# A nanobody against a bacterial STAS domain

The target is a bacterial STAS domain-containing protein, and the sequence used here may represent a single domain of it.

Target sequence: MADFDLKVTENDGVILVTTNGYLNNYGGEQVASLCLQKISEGKRKFLLNLANTDMVNSIGVSILIEVIEELQGTSGTIAFCNLAPIVEKTFNIMGISKYAKIYANEEEAMAGLA

Starting nanobody: EVKLVESGGGLVQPGGSLRLSCAASGSISSILLFGWYRQTPGKQRDLVADIARSGYIIYGDSVKGRFTISRDNTKNTVYLQMNSLKPEDTAVYYCYGFVSDRGSYWGQGTQVTVSS

The site is a helical surface formed by two stretches of the target, Asn25 to Glu41 and Ile63 to Glu70. It mixes acidic residues (Glu29, Glu41, Glu66, Glu70) with neutral polar ones (Gln30, Ser33, Gln37, Ser40), the aromatic Tyr26 and a hydrophobic group that includes Ala32, Leu36 and Val67. The starting nanobody meets it with all three complementarity-determining regions (CDRs) and part of its framework. Residues are numbered sequentially along each chain, without an antibody numbering scheme.

All structures and outcomes described here are computed predictions, not measurements. Each variant is made from the best design so far, called the baseline, and compared with it.

1. The first variant changes Tyr56 to Arg in CDR2, where the tyrosine rests against target Tyr26 and Gln30. It is expected to be a much weaker binder than the starting design. No reliable bound structure emerges, but a flexible, charged side chain is probably a poor partner for this uncharged patch.

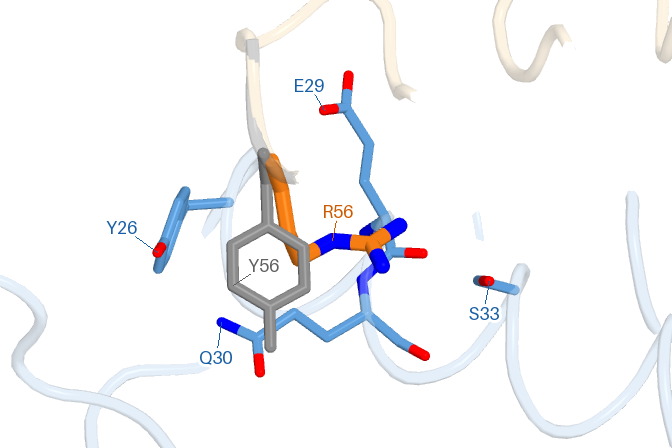
Tyr56 to Arg, overlaid on the baseline pose, with the old side chain in gray, the new one in orange and target Tyr26, Glu29, Gln30 and Ser33 in blue. In every panel, a dashed line is a polar contact in that particular model; the text goes by what most predictions agree on, which may be fewer bonds.

2. Arg53 to Asn in CDR2 is paired with Val99 to Arg in CDR3. The original arginine forms a salt bridge with target Glu29, while the valine only grazes target Glu66. A much weaker binder is expected, and its placement on the target is uncertain. Asparagine cannot keep the salt bridge, but that loss cannot be separated from the effect of a bulky new residue in CDR3.

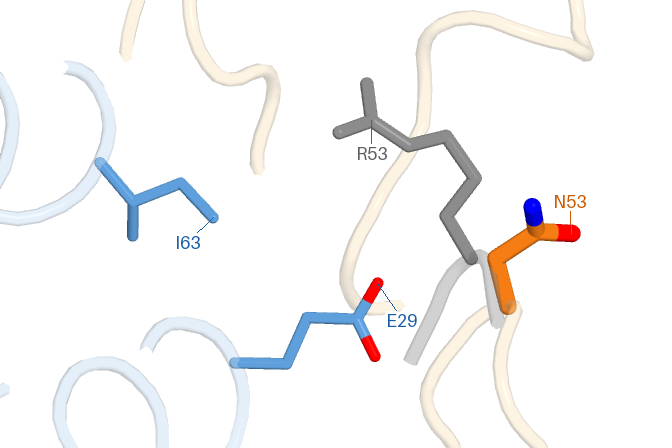
Arg53 to Asn, shown with target Glu29 and Ile63.

3. Ser54 to Met alters a CDR2 residue that hydrogen-bonds to target Glu29 through both backbone and side chain. This variant is expected to be a weaker binder, and it has no well-defined pose. A likely reason is that the long, nonpolar methionine cannot reproduce the compact fit of serine against the carboxylate.

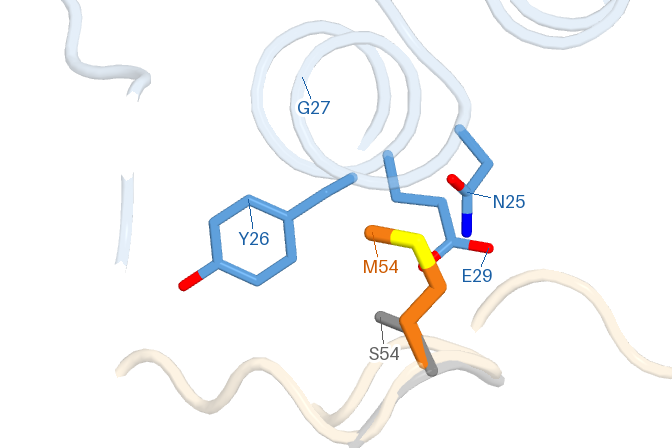
Ser54 to Met, overlaid on the baseline pose beside target Asn25, Tyr26, Gly27 and Glu29.

4. In CDR3, Ser104 to His replaces a hydrogen-bond partner of target Glu70. The result is expected to be a much weaker binder, with contacts that cannot be assigned. Histidine can also donate a hydrogen bond, so the difficulty may lie in the size and geometry of its ring.

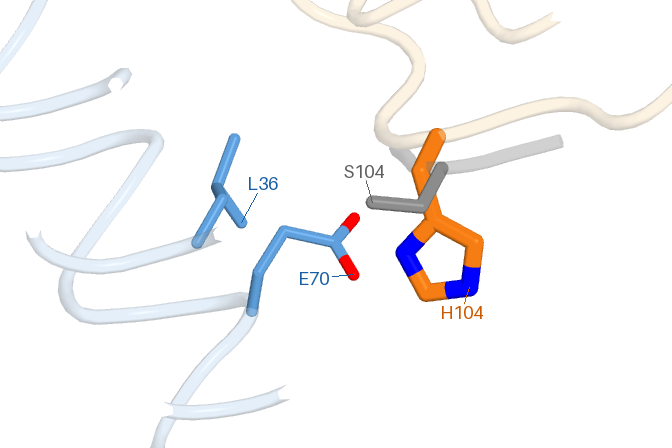
Ser104 to His, with target Leu36 and Glu70.

5. Ser104 to Glu changes the same serine, still bonded to target Glu70 in the baseline. Here too the expectation is a much weaker binder, without a dependable pose. The change would put a longer, negative side chain beside the target carboxylate, plausibly trading a hydrogen bond for repulsion.

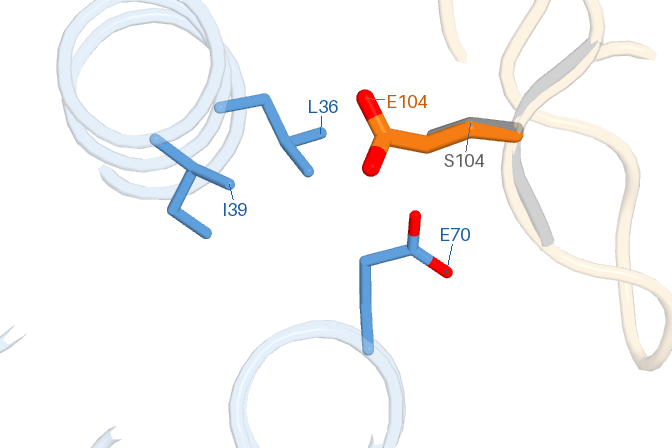
Ser104 to Glu, overlaid on the baseline pose near target Leu36, Ile39 and Glu70.

6. Leu32 to Ile reshapes a CDR1 side chain that lightly brushes target Glu66. The variant is expected to be a stronger binder and becomes the baseline. The isoleucine makes glancing contact with target Glu29, Ile63 and Glu66, and elsewhere binder Tyr96 settles against target Leu36. Moving the branch point nearer the backbone may help the loops seat themselves, although such light contacts do not fully explain the gain.

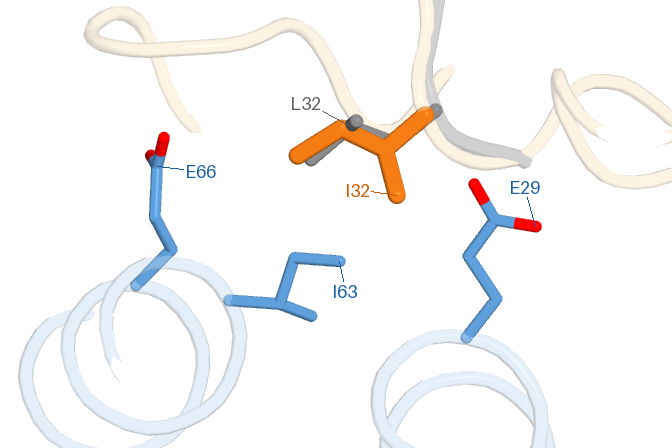
Leu32 to Ile, with target Glu29, Ile63 and Glu66.

7. Two CDR3 changes come together, Tyr96 to Ile and Asp101 to Gly. The tyrosine lies against target Leu36, and the aspartate makes a backbone hydrogen bond to target Glu66 while holding its own negative charge close by. This pair is expected to give a much stronger binder, and both changes are carried forward. Gly101 keeps the backbone bond without the charge, whereas Ile96 has no steady contact with the target. Binder Ile32 now presses on target Glu66, binder Phe98 reaches target Ala32, and framework Tyr37 hydrogen-bonds to the backbone of target Gln37. The salt bridge from binder Arg53 to target Glu29 is lost. Relief of charge repulsion is a plausible explanation for the gain, but neither change is tested alone.

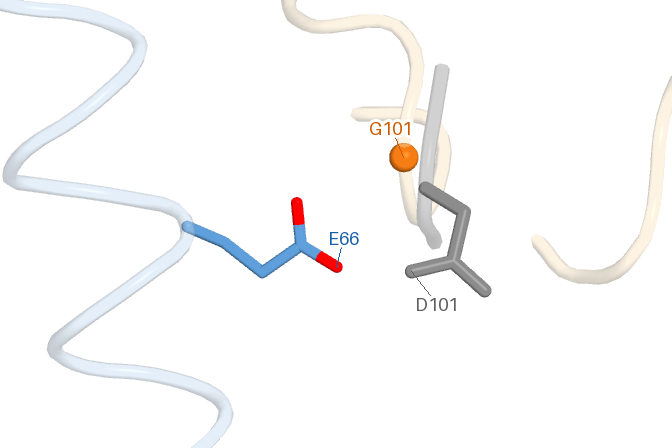
Asp101 to Gly, beside target Glu66.

8. Ser104 to Arg replaces a serine that now hydrogen-bonds to target Glu70 through both backbone and side chain. The variant is expected to be a weaker binder than the baseline. The arginine itself looks well accommodated: it keeps the backbone bond, forms a salt bridge with target Glu70, lies along target Leu36 and hydrogen-bonds to target Ser40. However, binder Phe98 loses its packing against target Ala32 and Glu70. The long side chain appears to gain its contacts at the expense of a more valuable neighbor.

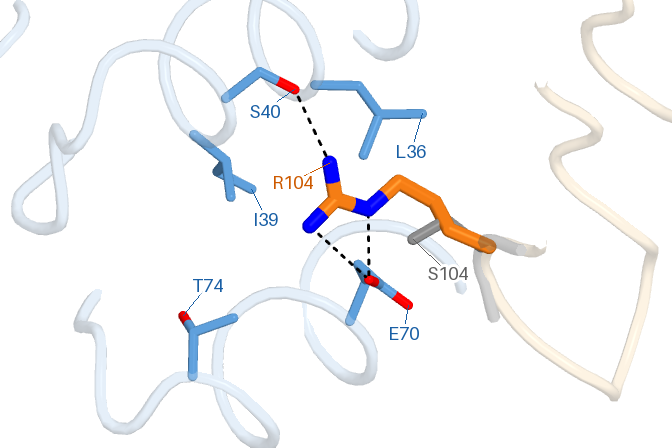
Ser104 to Arg, among target Leu36, Ile39, Ser40, Glu70 and Thr74.

9. This variant combines Phe98 to Tyr with Gly101 to Asn in CDR3. The phenylalanine nestles among target Ala32, Leu36, Glu66, Val67 and Glu70, and the glycine backbone bonds to target Glu66. It is expected to be a much weaker binder, and no trustworthy complex is found. Burying a hydroxyl among hydrophobic residues could be costly, as could losing the backbone freedom of glycine, and either or both may be responsible.

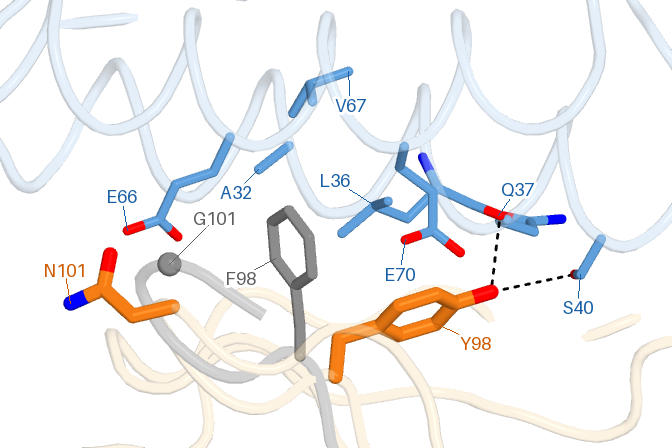
Phe98 to Tyr and Gly101 to Asn, with target residues including Ala32, Leu36, Glu66, Val67 and Glu70.

10. Ser54 to Thr adds a methyl group to the CDR2 serine, which in this baseline touches target Tyr26 and makes its hydrogen bonds to target Glu29. The expected result is a much weaker binder with no settled pose. Threonine retains a hydroxyl, so that group alone seems insufficient. Its branch may crowd the site or distort the loop, though no contacts are available to confirm this.

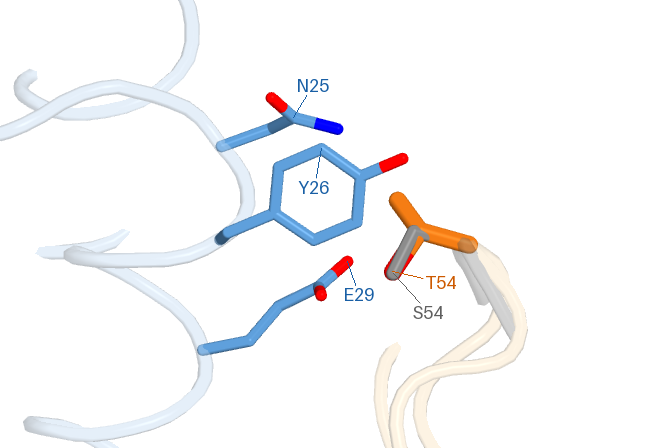
Ser54 to Thr, overlaid on the baseline pose with target Asn25, Tyr26 and Glu29.

11. Asp50 to Phe and Ala52 to Tyr bring two aromatic rings into CDR2. In the baseline, the aspartate hydrogen-bonds to target Ser33 and the alanine sits against target Glu29. Together the changes are expected to make a much weaker binder, whose position is unresolved. The rings may be too large for this close approach, and phenylalanine cannot supply the hydrogen bond, but the share of each change is unknown.

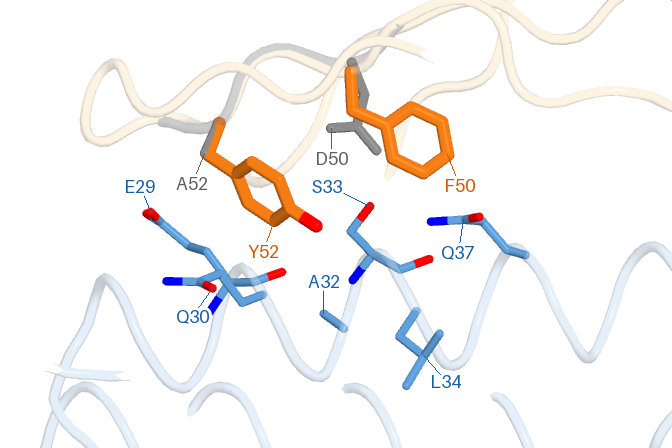
Asp50 to Phe and Ala52 to Tyr, overlaid on the baseline pose near target Glu29, Gln30, Ala32, Ser33 and Gln37.

12. Tyr56 to Leu replaces the CDR2 tyrosine, which at this stage leans on target Gln30. A stronger binder is expected, and the change joins the baseline. Leucine lies against both Tyr26 and Gln30 of the target. Taken with the arginine variant, this suggests that the patch suits a compact, nonpolar side chain and does not require an aromatic ring.

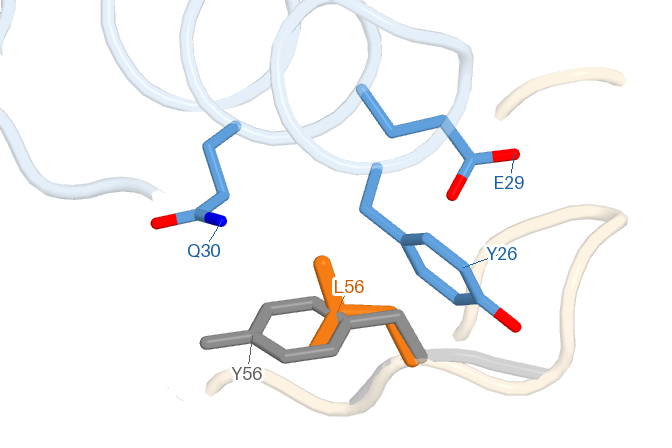
Tyr56 to Leu, with target Tyr26, Glu29 and Gln30.

13. In CDR1, Ile32 to Pro changes the residue resting on target Glu66. The variant is expected to be a much weaker binder and cannot be placed with confidence. Proline restricts the backbone and removes its amide hydrogen, so it may disturb a loop shape that isoleucine supports.

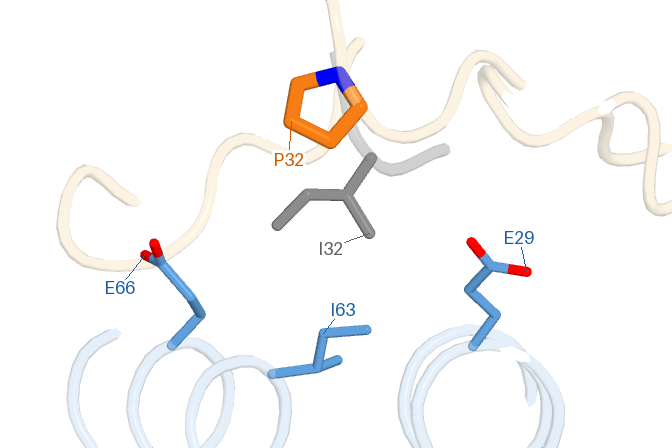
Ile32 to Pro, overlaid on the baseline pose beside target Glu29, Ile63 and Glu66.

14. Ser100 to Phe replaces a CDR3 serine that hydrogen-bonds to target Glu66. The prediction is for a much weaker binder, with no clear binding geometry. Phenylalanine offers the carboxylate no side-chain donor and needs far more room, either of which could account for the decline.

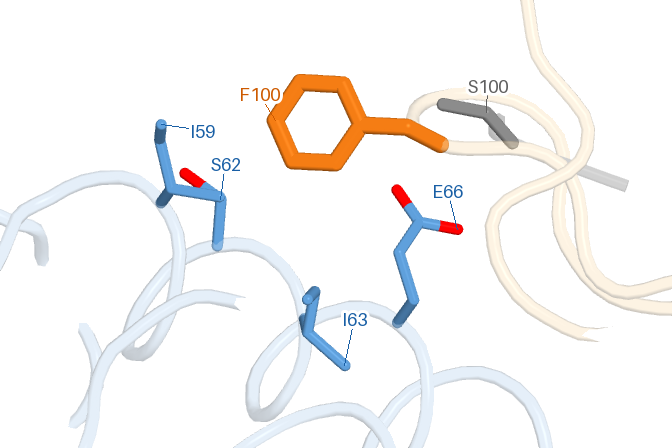
Ser100 to Phe, with target Ile59, Ser62, Ile63 and Glu66.

15. Arg53 to Lys exchanges one positive residue for another in CDR2, where the arginine now only skims target Glu29 and Ile63. This variant is expected to bind about as strongly as the baseline, which keeps its arginine. Lysine makes only marginal contact with target Glu29. With the salt bridge already absent, the exact shape of the charged group probably matters little.

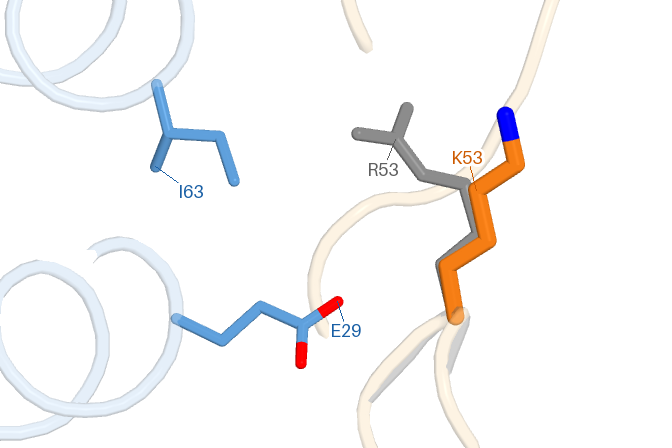
Arg53 to Lys, with target Glu29 and Ile63.

16. Asp50 to Ser shortens the CDR2 side chain that hydrogen-bonds to target Ser33. It is expected to yield a much weaker binder, and the bound arrangement is uncertain. Serine may be too short to reach the same partner, and a neutral hydroxyl is a poorer acceptor than a carboxylate. Because this change is made alone, it points to a role for the aspartate itself.

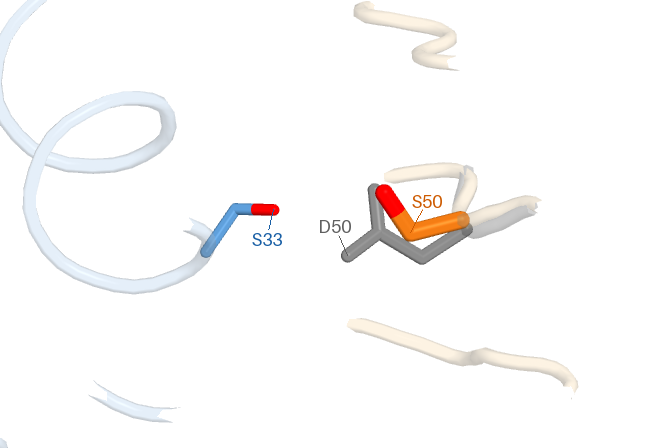
Asp50 to Ser, overlaid on the baseline pose next to target Ser33.

17. Ser54 to Tyr is combined with Leu56 to Gly in CDR2. The serine hydrogen-bonds to target Glu29, and the leucine covers target Tyr26 and Gln30. The variant is expected to be a much weaker binder. It is modelled in a different pose, with binder Tyr54 against target Tyr99 and binder Gly56 just reaching target Ile93. Framework Arg45 loses its backbone hydrogen bond to target Ser40, and binder Phe98 parts from target Glu70. Removing both CDR2 contacts at once probably frees the loop from its original site, though their separate effects are unknown.

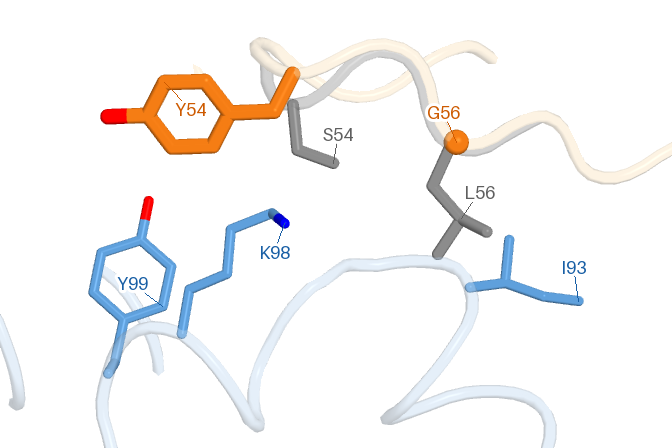
Ser54 to Tyr and Leu56 to Gly, with the baseline binder overlaid on the new pose near target Ile93, Lys98 and Tyr99.

The best design overall is variant 12, which carries Leu32 to Ile, Tyr56 to Leu, Tyr96 to Ile and Asp101 to Gly. It is expected to be a much stronger binder than the starting nanobody, and its interface is predicted with confidence.

Final nanobody: EVKLVESGGGLVQPGGSLRLSCAASGSISSIILFGWYRQTPGKQRDLVADIARSGLIIYGDSVKGRFTISRDNTKNTVYLQMNSLKPEDTAVYYCIGFVSGRGSYWGQGTQVTVSS

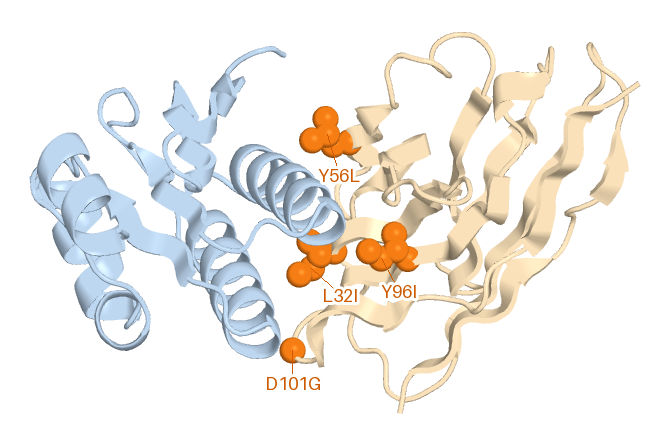
The whole final complex, with the target in pale blue, the binder in pale orange and the side chains that differ from the start as orange spheres.

Against this target, the predictions favor a hydrophobic center flanked by small hydrogen-bonding residues. In CDR3, Phe98 occupies the patch around target Ala32, Leu36 and Val67. Beside it, binder Ser100 and the backbone of Gly101 engage target Glu66, while binder Ser104 engages target Glu70. Glycine at 101 and isoleucine at 96 are supported only as a pair.

In CDR2, the favored residues are aspartate at 50 for target Ser33, alanine at 52 and serine at 54 for target Glu29, and leucine at 56 for target Tyr26 and Gln30. Binder position 53 accepts arginine or lysine. In CDR1, isoleucine is preferred at 32, and Leu33 rests on target Ala32 and Ser33. Framework Tyr37, Gln44, Arg45 and Leu47 extend the interface over target Gln37, Ser40 and Glu41, although neither they nor binder Leu33 are varied.

The predictions disfavor larger side chains at binder serines 54, 100 and 104, proline at 32, arginine at 56 and loss of the aspartate at 50. They also suggest keeping negative charge away from target Glu66 and Glu70. Even on this acidic surface, they favor preserving the close fit around binder Phe98 over adding a salt bridge that disturbs it.